# Nanobody variants against a Microbacterium DUF7455 protein

The target is a DUF7455 domain-containing protein from Microbacterium, and the sequence used here may cover only one domain of it. The site spans loops, strands and a helical region.

Target sequence: MVPNADAPIEHVPSRLTSQDRCDACGAQAYIAATVNGSELLYCAHHGRRFAPRLRPLASRWTDETQRLGT

Starting design, a 125-residue nanobody: EVQLVESGGGLVQPGGSLRLSCAASRFTSNIRRFYWVRQAPGKGLEWVSEIRTSRNSIKYPDSVKGRFTISRDNAKNTLYLQMNSLRPEDTAVYYCAARGFSDGLPPNTLEFHYRGQGTLVTVSS

Co-folded model of the target and the binder:
Amino acid sequence: MVPNADAPIEHVPSRLTSQDRCDACGAQAYIAATVNGSELLYCAHHGRRFAPRLRPLASRWTDETQRLGT
Amino acid sequence: EVQLVESGGGLVQPGGSLRLSCAASRFTSNIRRFYWVRQAPGKGLEWVSEIRTSRNSIKYPDSVKGRFTISRDNAKNTLYLQMNSLRPEDTAVYYCAARGFSDGLPPNTLEFHYRGQGTLVTVSS
């Protein structure tokens, strides 16, 4: 399998639940990134903070932050 | 403090099976992920399975997918790796490892808060 670093962002409903916790701080995760075959989970804060570094490397990027409103 | 101790390694023929165990002193709420990783002679660490503690999300690289199965027994604080259809290239020291929360930059996927001392698996005729 060849990872695609330029893959489009996938927006899917309700893949993450309140049981999915940020790997950085333990808050509810709204972002999932697959990097080097491992799925990393982040809250909106850490997802935004780490996105410039991680998103170009991710084979998959799931962003559910729209669930936070506005 | 979490102490991890691997067991179950040994010599096995190609095509054979082996089950590794990892005894943890405790499964604390601060551990987010458990791993099996391996290091073949003269090589770096290679990740071979991952399980999340908050729900059983399980991942494998293509090199072992379909042959290796991670599981855990929370009542016994024990993590397992069932290895089937073993090949000579599976020869390595196998480590169990754990990762907790991190407030810093996202960790490398091979950085762990806890790692055992390893158990040797040799696959040879």
């Amino acid at each position: 399998m060849v990872p695609n670093a330029d893959a489009p962002i996938e927006h899917v409903p309700s893949r993450l639940t309140s049981q999915d916790r940020c790997d950085a701080c333990g808050a509810q995760a709204y972002i999932a990134a697959t990097v080097n075959g491992s799925e990393l989970l982040y809250c909106a804060h850490h997802g935004r903070r780490f996105a410039p570094r991680l998103r170009p490397l991710a084979s998959r990027w799931t962003d559910e932050t729209q669930r936070l409103g506005t | 403090e979490v102490q991890l101790v691997e067991s179950g390694g040994g010599l096995v023929q190609p095509g054979g099976s082996l089950r590794l165990s990892c005894a943890a002193s405790r499964f604390t709420s601060n551990i987010r992920r458990f791993y099996w990783v391996r290091q073949a002679p003269g090589k770096g660490l290679e990740w071979v399975s991952e399980i999340r503690t908050s729900r059983n999300s399980i991942k494998y690289p293509d090199s072992v997918k379909g042959r290796f199965t991670i599981s855990r027994d929370n009542a016994k604080n024990t993590l397992y790796l069932q290895m089937n259809s073993l090949r000579p290239e599976d020869t390595a020291v196998y480590y169990c490892a754990a990762r907790g929360f991190s407030d810093g930059l996202p960790p490398n996927t091979l950085e762990f808060h806890y790692r055992g001392q390893g158990t040797l698996v040799t696959v040879s005729s």

All structures and effects on binding described here are computed rather than measured. Numbering is sequential along each chain and follows no antibody scheme. Every edit lies in one of the binder's three binding loops, CDR1 to CDR3. Each variant is made from, and compared with, the parent sequence, meaning the best design so far. Edits carry forward only where stated.

## The three binding loops

Variant R32Y/S57G/R99K shows a predicted loss in affinity. It removes a positive charge from CDR1, adds a flexible glycine to CDR2 and exchanges one basic residue for another in CDR3. Neither it nor the starting design is placed reliably on the target, so contacts cannot explain the loss.

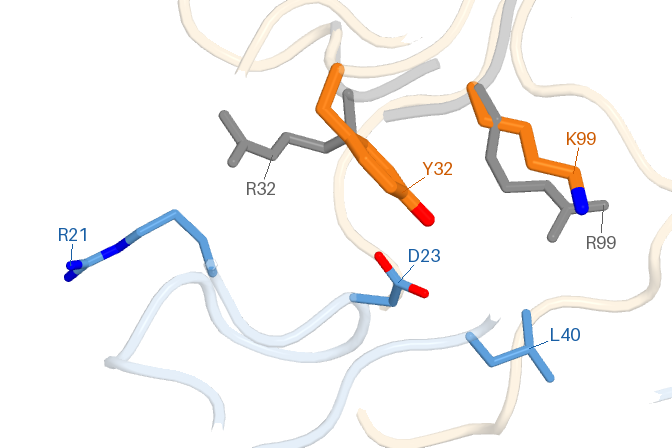
R32Y and R99K near target Arg21, Asp23 and Leu40, with old side chains gray, new ones orange and target residues blue. Dashes in these pictures mark polar contacts in a single prediction; the text counts only contacts that most of the models share.

R55K/D103E/P107I leaves predicted binding about unchanged. The first two edits preserve charge in CDR2 and CDR3, while the third replaces a rigid CDR3 proline with a branched hydrophobic residue. The binder's position remains uncertain.

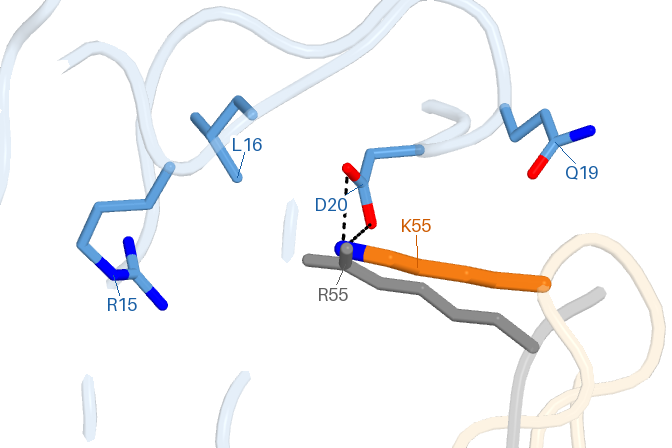
R55K with target Arg15, Leu16, Gln19 and Asp20.

Judged against the parent sequence, R32A/F101Y/T109P confers essentially no change in modelled binding. Contacts do emerge: binder Tyr101 lies against the target loop at Cys22, Asp23, Ala24 and Gly26, binder Pro109 meets target Ser38, and binder Ala32 grazes target Asp23. Plausible contacts alone evidently do not ensure a better prediction.

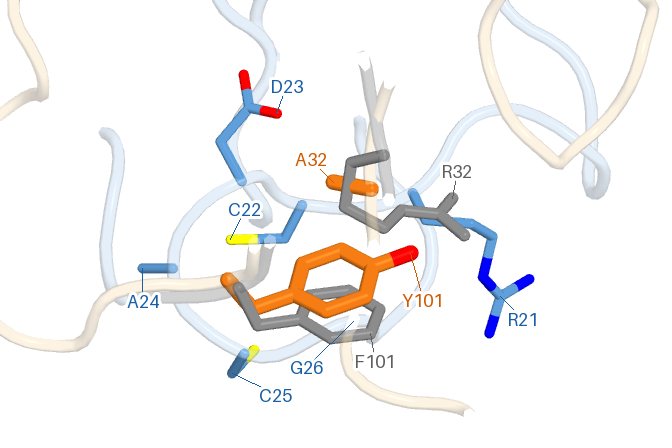
F101Y and R32A with the target segment from Arg21 to Gly26.

Variant R32Q/E50V/D103I shows a computed loss in affinity. It neutralizes a charge in each loop, turning the two acids into hydrophobic residues. With no dependable placement, the cause is unresolved.

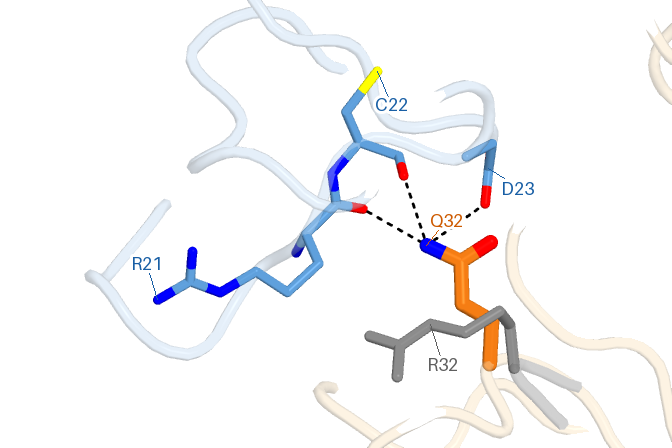
R32Q with target Arg21, Cys22 and Asp23.

R32A/R55K/P106I/P107I greatly strengthens predicted binding and becomes the parent sequence. The binder now has a defined position, with its Lys55 resting against target Gln19 and forming a salt bridge to target Asp20. Binder Ile107 lies against target Leu57, while binder Ile106 skims target Leu40 and Tyr42 and binder Ala32 just reaches target Asp23.

Replacing both prolines may let CDR3 adapt to this hydrophobic surface. Only P106I is absent from earlier variants, but the combination is also new, so no single edit can be credited.

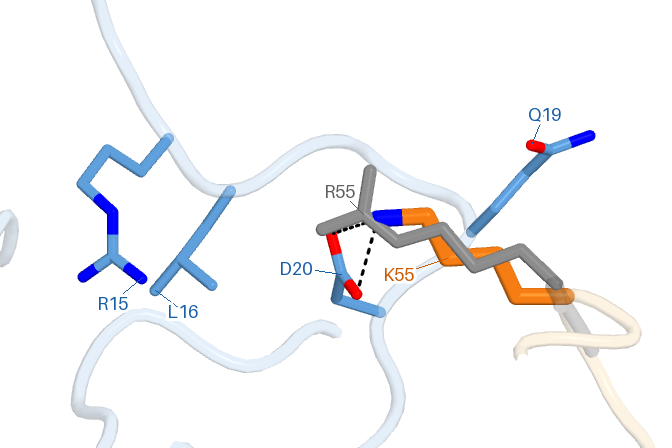
R55K beside target Arg15, Leu16, Gln19 and Asp20.

## The target's Gln19–Gly26 loop and helical face

Relative to the new parent, E50Q/F101L/D103W/I107F confers greatly diminished binding in the prediction. In the parent, binder Phe101 covers target Cys22, Asp23 and Gly26, and binder Asp103 forms a hydrogen bond to target His46 and a salt bridge to target Arg49. Tryptophan cannot supply that charge pair, which may be one reason the variant has no reliable placement.

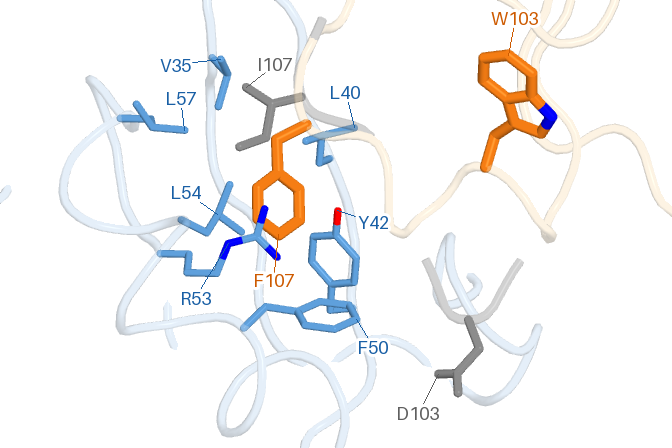
I107F and D103W with target residues including Tyr42, Phe50, Arg53 and Leu57.

Variant R52V/S54Q/K55H/R99M shows a large predicted loss in affinity, and its position becomes uncertain. The parent's Arg52 and Lys55 both form salt bridges to target Asp20, and its Ser54 hydrogen-bonds to the backbone of target Gln19. Valine and a mostly neutral histidine probably leave that aspartate without a complementary charge.

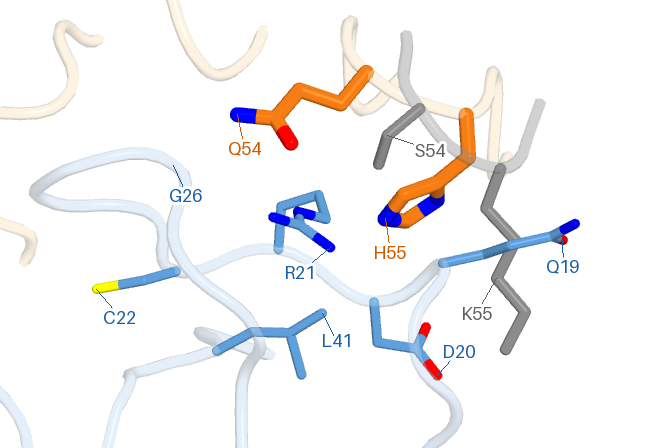
K55H and S54Q with target residues including Gln19, Asp20 and Arg21.

S54A/F101Y/D103E leaves computed binding about unchanged. Binder Ala54 gives up the hydrogen bond to target Gln19 but stays against target Arg21, which binder Tyr101 now also reaches. Binder Glu103 only brushes target His46 and Arg49, where aspartate forms polar bonds. The added packing may offset these losses.

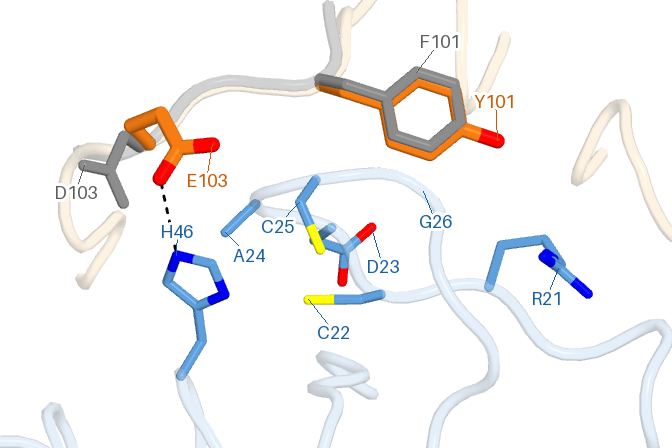
F101Y and D103E with target Arg21 to Gly26 and His46.

Judged against the parent sequence, F101W/D103Q/L105G confers much weaker modelled binding, with no settled placement. The parent's Leu105 nestles against target Phe50, Arg53 and Leu54, and glycine has no side chain to fill that space. The neutral Gln103 and bulkier Trp101 in the binder could also contribute.

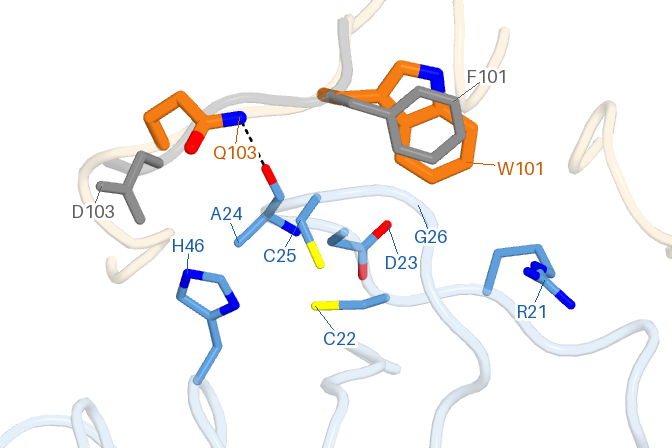
F101W and D103Q with target Arg21 to Gly26 and His46.

## Around target Asp23 and Glu39

Variant R33Y/R52W/G100L shows a large computed loss in affinity. In the parent's CDR1, Arg33 forms a salt bridge to target Asp23 and a hydrogen bond to the backbone of target Glu39, while binder Arg52 pairs with target Asp20. The variant cannot be positioned reliably, plausibly because neutral aromatic rings are poor partners for these acids.

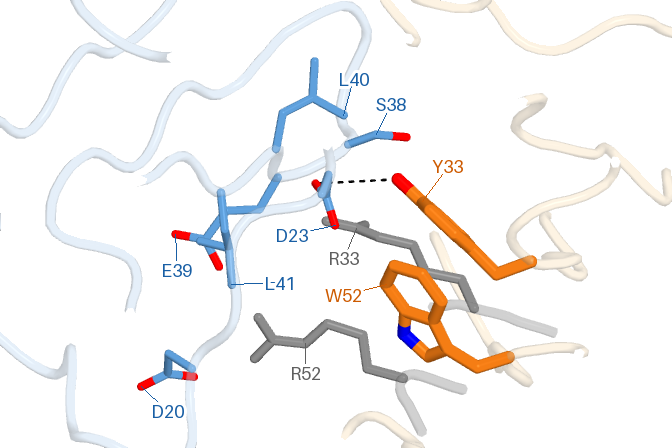
R33Y and R52W with target Asp20, Asp23 and Ser38 to Leu41.

R33Q/S54Y/S102K sharply weakens predicted binding and leaves the placement unresolved. It again removes the charge of binder Arg33 and puts a large ring at position 54. The parent's Ser102 makes backbone-to-backbone hydrogen bonds with target Asp23 and Ala24. Lysine could in principle keep these, but may fit poorly where the chains run so close.

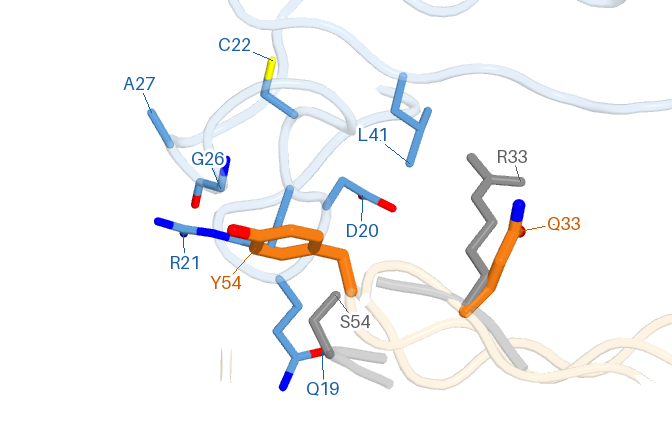
S54Y and R33Q, laid onto the earlier design's pose, with target residues including Gln19, Asp20, Arg21 and Leu41.

Compared with the parent sequence, F101W/D103W/I106Y confers greatly diminished computed binding. Three larger aromatic residues enter CDR3, and no dependable placement remains. Crowding at the target loop and loss of the acid facing target Arg49 are both possible causes.

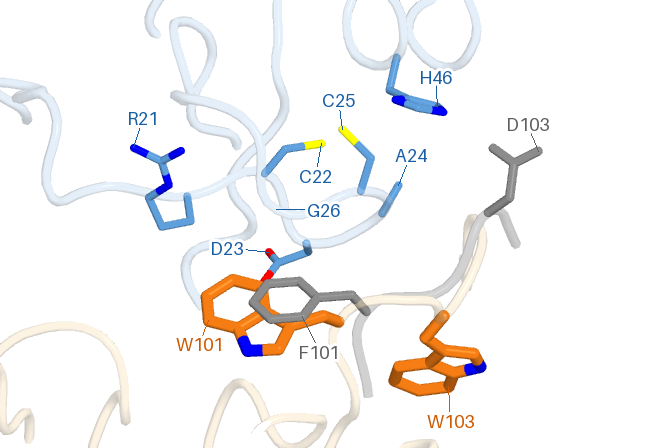
F101W and D103W with target Arg21 to Gly26 and His46.

## CDR3 and the target's Asn36–Leu41 segment

Variant F101Y/D103E/T109P shows a predicted gain in affinity and becomes the parent sequence. Binder Tyr101 retains the phenylalanine's contacts, and binder Glu103 keeps the bonds to target His46 and Arg49 while adding packing against the histidine. Binder residue 109 shifts from target Ser38 to Asn36, and the backbone of binder Ile107 gains a hydrogen bond to that asparagine.

Because F101Y/D103E brings no gain alongside S54A, proline may help by shaping CDR3, although the comparison does not isolate it.

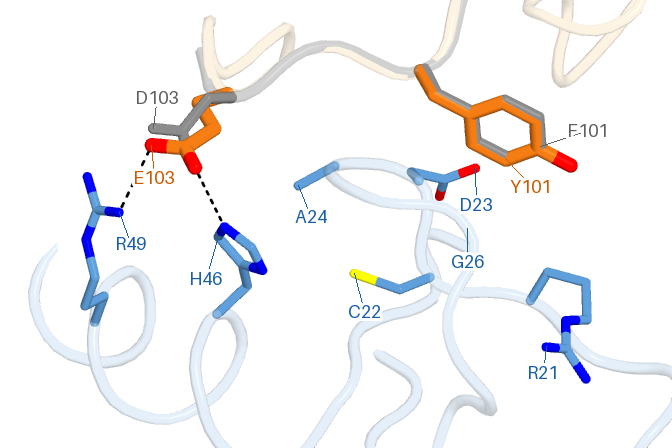
F101Y and D103E with target residues including Cys22, Asp23, His46 and Arg49.

R33Y/R99Q/G100R/P109Y greatly weakens modelled binding. Binder Tyr33 offers target Asp23 a hydrogen bond in place of a salt bridge, and binder Arg52 switches from target Asp20 to Asp23. Binder Tyr109 bonds to target Ser38, but the contacts with target Asn36 disappear, and binder Gln99 and Arg100 find no lasting partner. The new bonds apparently do not compensate for those displaced.

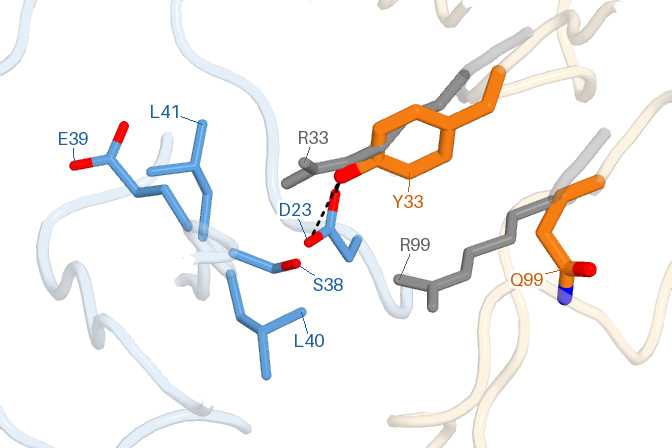
R33Y and R99Q with target Asp23 and Ser38 to Leu41.

Judged against the parent sequence, R33K/G100N/L105Y confers much weaker predicted binding. Binder Lys33 keeps the bond to the target Glu39 backbone but loses the salt bridge to Asp23, suggesting that arginine's reach and shape matter as well as its charge. Binder Tyr105 leaves the leucine's helical patch and only grazes target Tyr42. Again binder Arg52 moves to target Asp23, and the contacts with target Asn36 are lost.

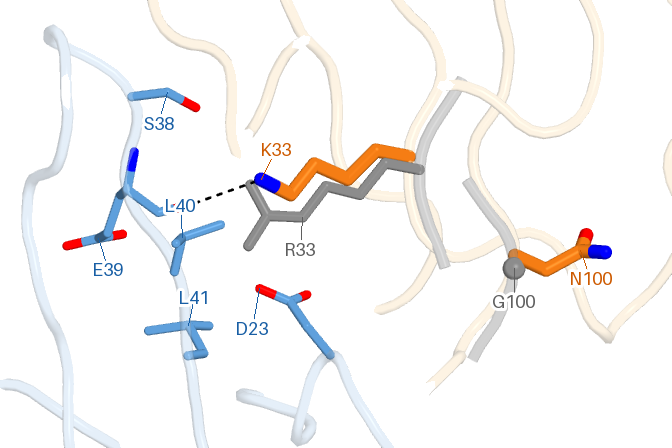
R33K and G100N with target Asp23 and Ser38 to Leu41.

## CDR2 and CDR3 across the site

Variant S54A/G100R/G104E shows a computed gain in affinity and is carried forward as the parent sequence. Binder Ala54 loses the hydrogen bond to target Gln19 but remains against target Arg21, where binder Tyr101 joins it. Binder Arg100, like the glycine before it, only skims target Asp23, and binder residue 104 has no persistent contact before or after. These small changes do not clearly explain the gain.

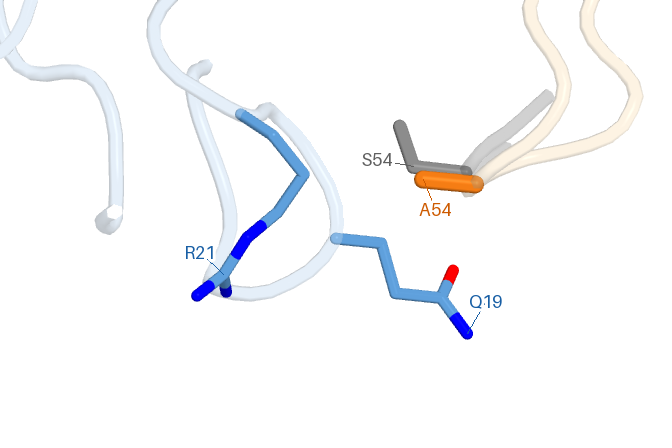
S54A with target Gln19 and Arg21.

R100E/E103D/E111Y weakens predicted binding. Binder Asp103 still engages target His46 and Arg49, and binder residue 111 still makes no lasting contact. However, binder Tyr101 loses target Arg21, and binder Ser102 loses its backbone bond to target Ala24. An acid near target Asp23, or the shorter side chain at binder position 103, may shift this stretch of CDR3.

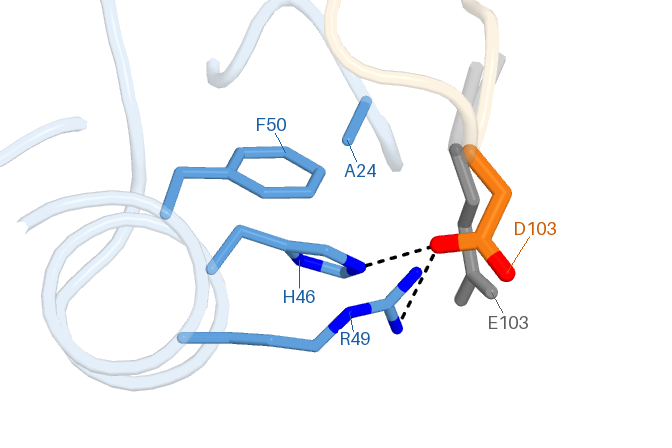
E103D with target Ala24, His46, Arg49 and Phe50.

Relative to the parent sequence, R52Q/K55S/I106F confers diminished modelled binding. The salt bridges from binder Arg52 to target Asp20 and Glu39 disappear, as does that from binder Lys55 to Asp20. Binder Phe106 touches target Leu40 as lightly as isoleucine does, so the lost charge pairing is the likelier cause.

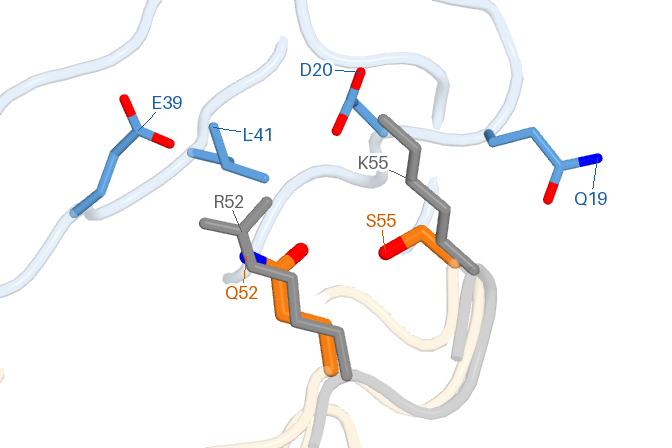
R52Q and K55S with target Gln19, Asp20, Glu39 and Leu41.

Variant A54G/E103D/I107E shows a predicted loss in affinity. Binder Glu107 gains a salt bridge to target Arg53 and rests against Leu57, but gives up the backbone bond to target Asn36. Binder Gly54 now only brushes target Gln19 and Arg21, and binder Asp103 sits loosely by target His46 and Arg49. The new charge pair seems insufficient to offset this loosening.

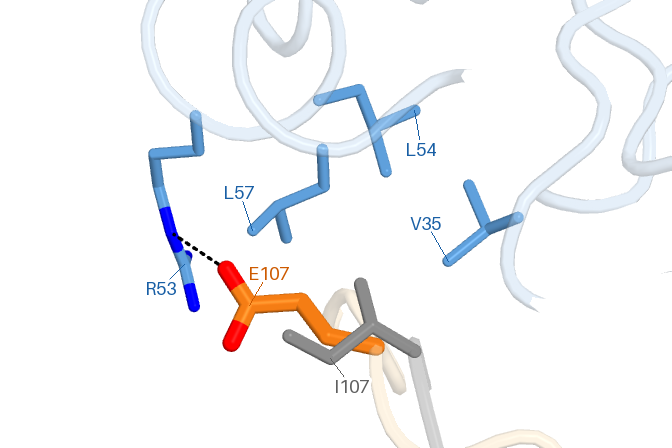
I107E with target Val35, Arg53, Leu54 and Leu57.

## The whole interface

The best design is the one produced by S54A/G100R/G104E. Relative to the start it carries R32A/S54A/R55K/G100R/F101Y/D103E/G104E/P106I/P107I/T109P. Its predicted binding is far stronger, and its interface is modelled with confidence.

Final sequence: EVQLVESGGGLVQPGGSLRLSCAASRFTSNIARFYWVRQAPGKGLEWVSEIRTAKNSIKYPDSVKGRFTISRDNAKNTLYLQMNSLRPEDTAVYYCAARRYSEELIINPLEFHYRGQGTLVTVSS

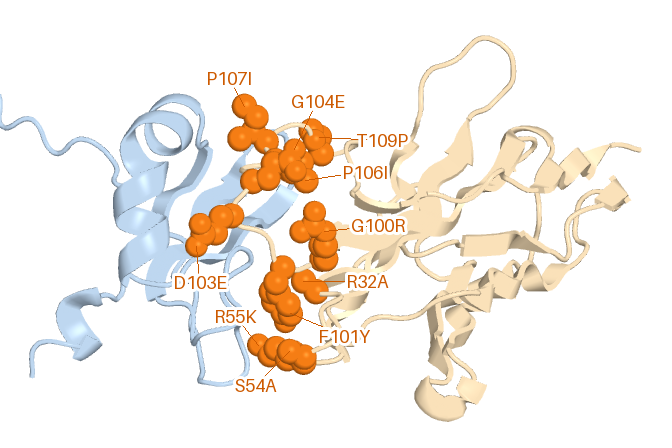
The final complex, with the target pale blue, the binder pale orange and side chains that differ from the start shown as orange spheres.

The predictions favor positive charges opposite the target's acids: binder Arg33 for target Asp23, binder Arg52 and Lys55 for target Asp20, and binder Arg52 and Lys59 for target Glu39. They also favor a small side chain, alanine or serine, at binder position 54 against target Arg21.

In CDR3, they favor tyrosine or phenylalanine at 101 over the target loop, backbone pairing through Ser102, and an acid at 103 (glutamate in the best design) facing target His46 and Arg49. Binder Leu105 suits target Phe50, Arg53 and Leu54, while binder Ile107 and Pro109 hold the loop beside target Asn36.

Because the edits come in groups, these preferences remain inferences. The predictions argue against replacing binder Arg33, even with lysine, and against neutralizing binder positions 52, 55 or 103. They also disfavor tryptophan at 101, bulky residues at 54, and glycine or tyrosine in place of Leu105.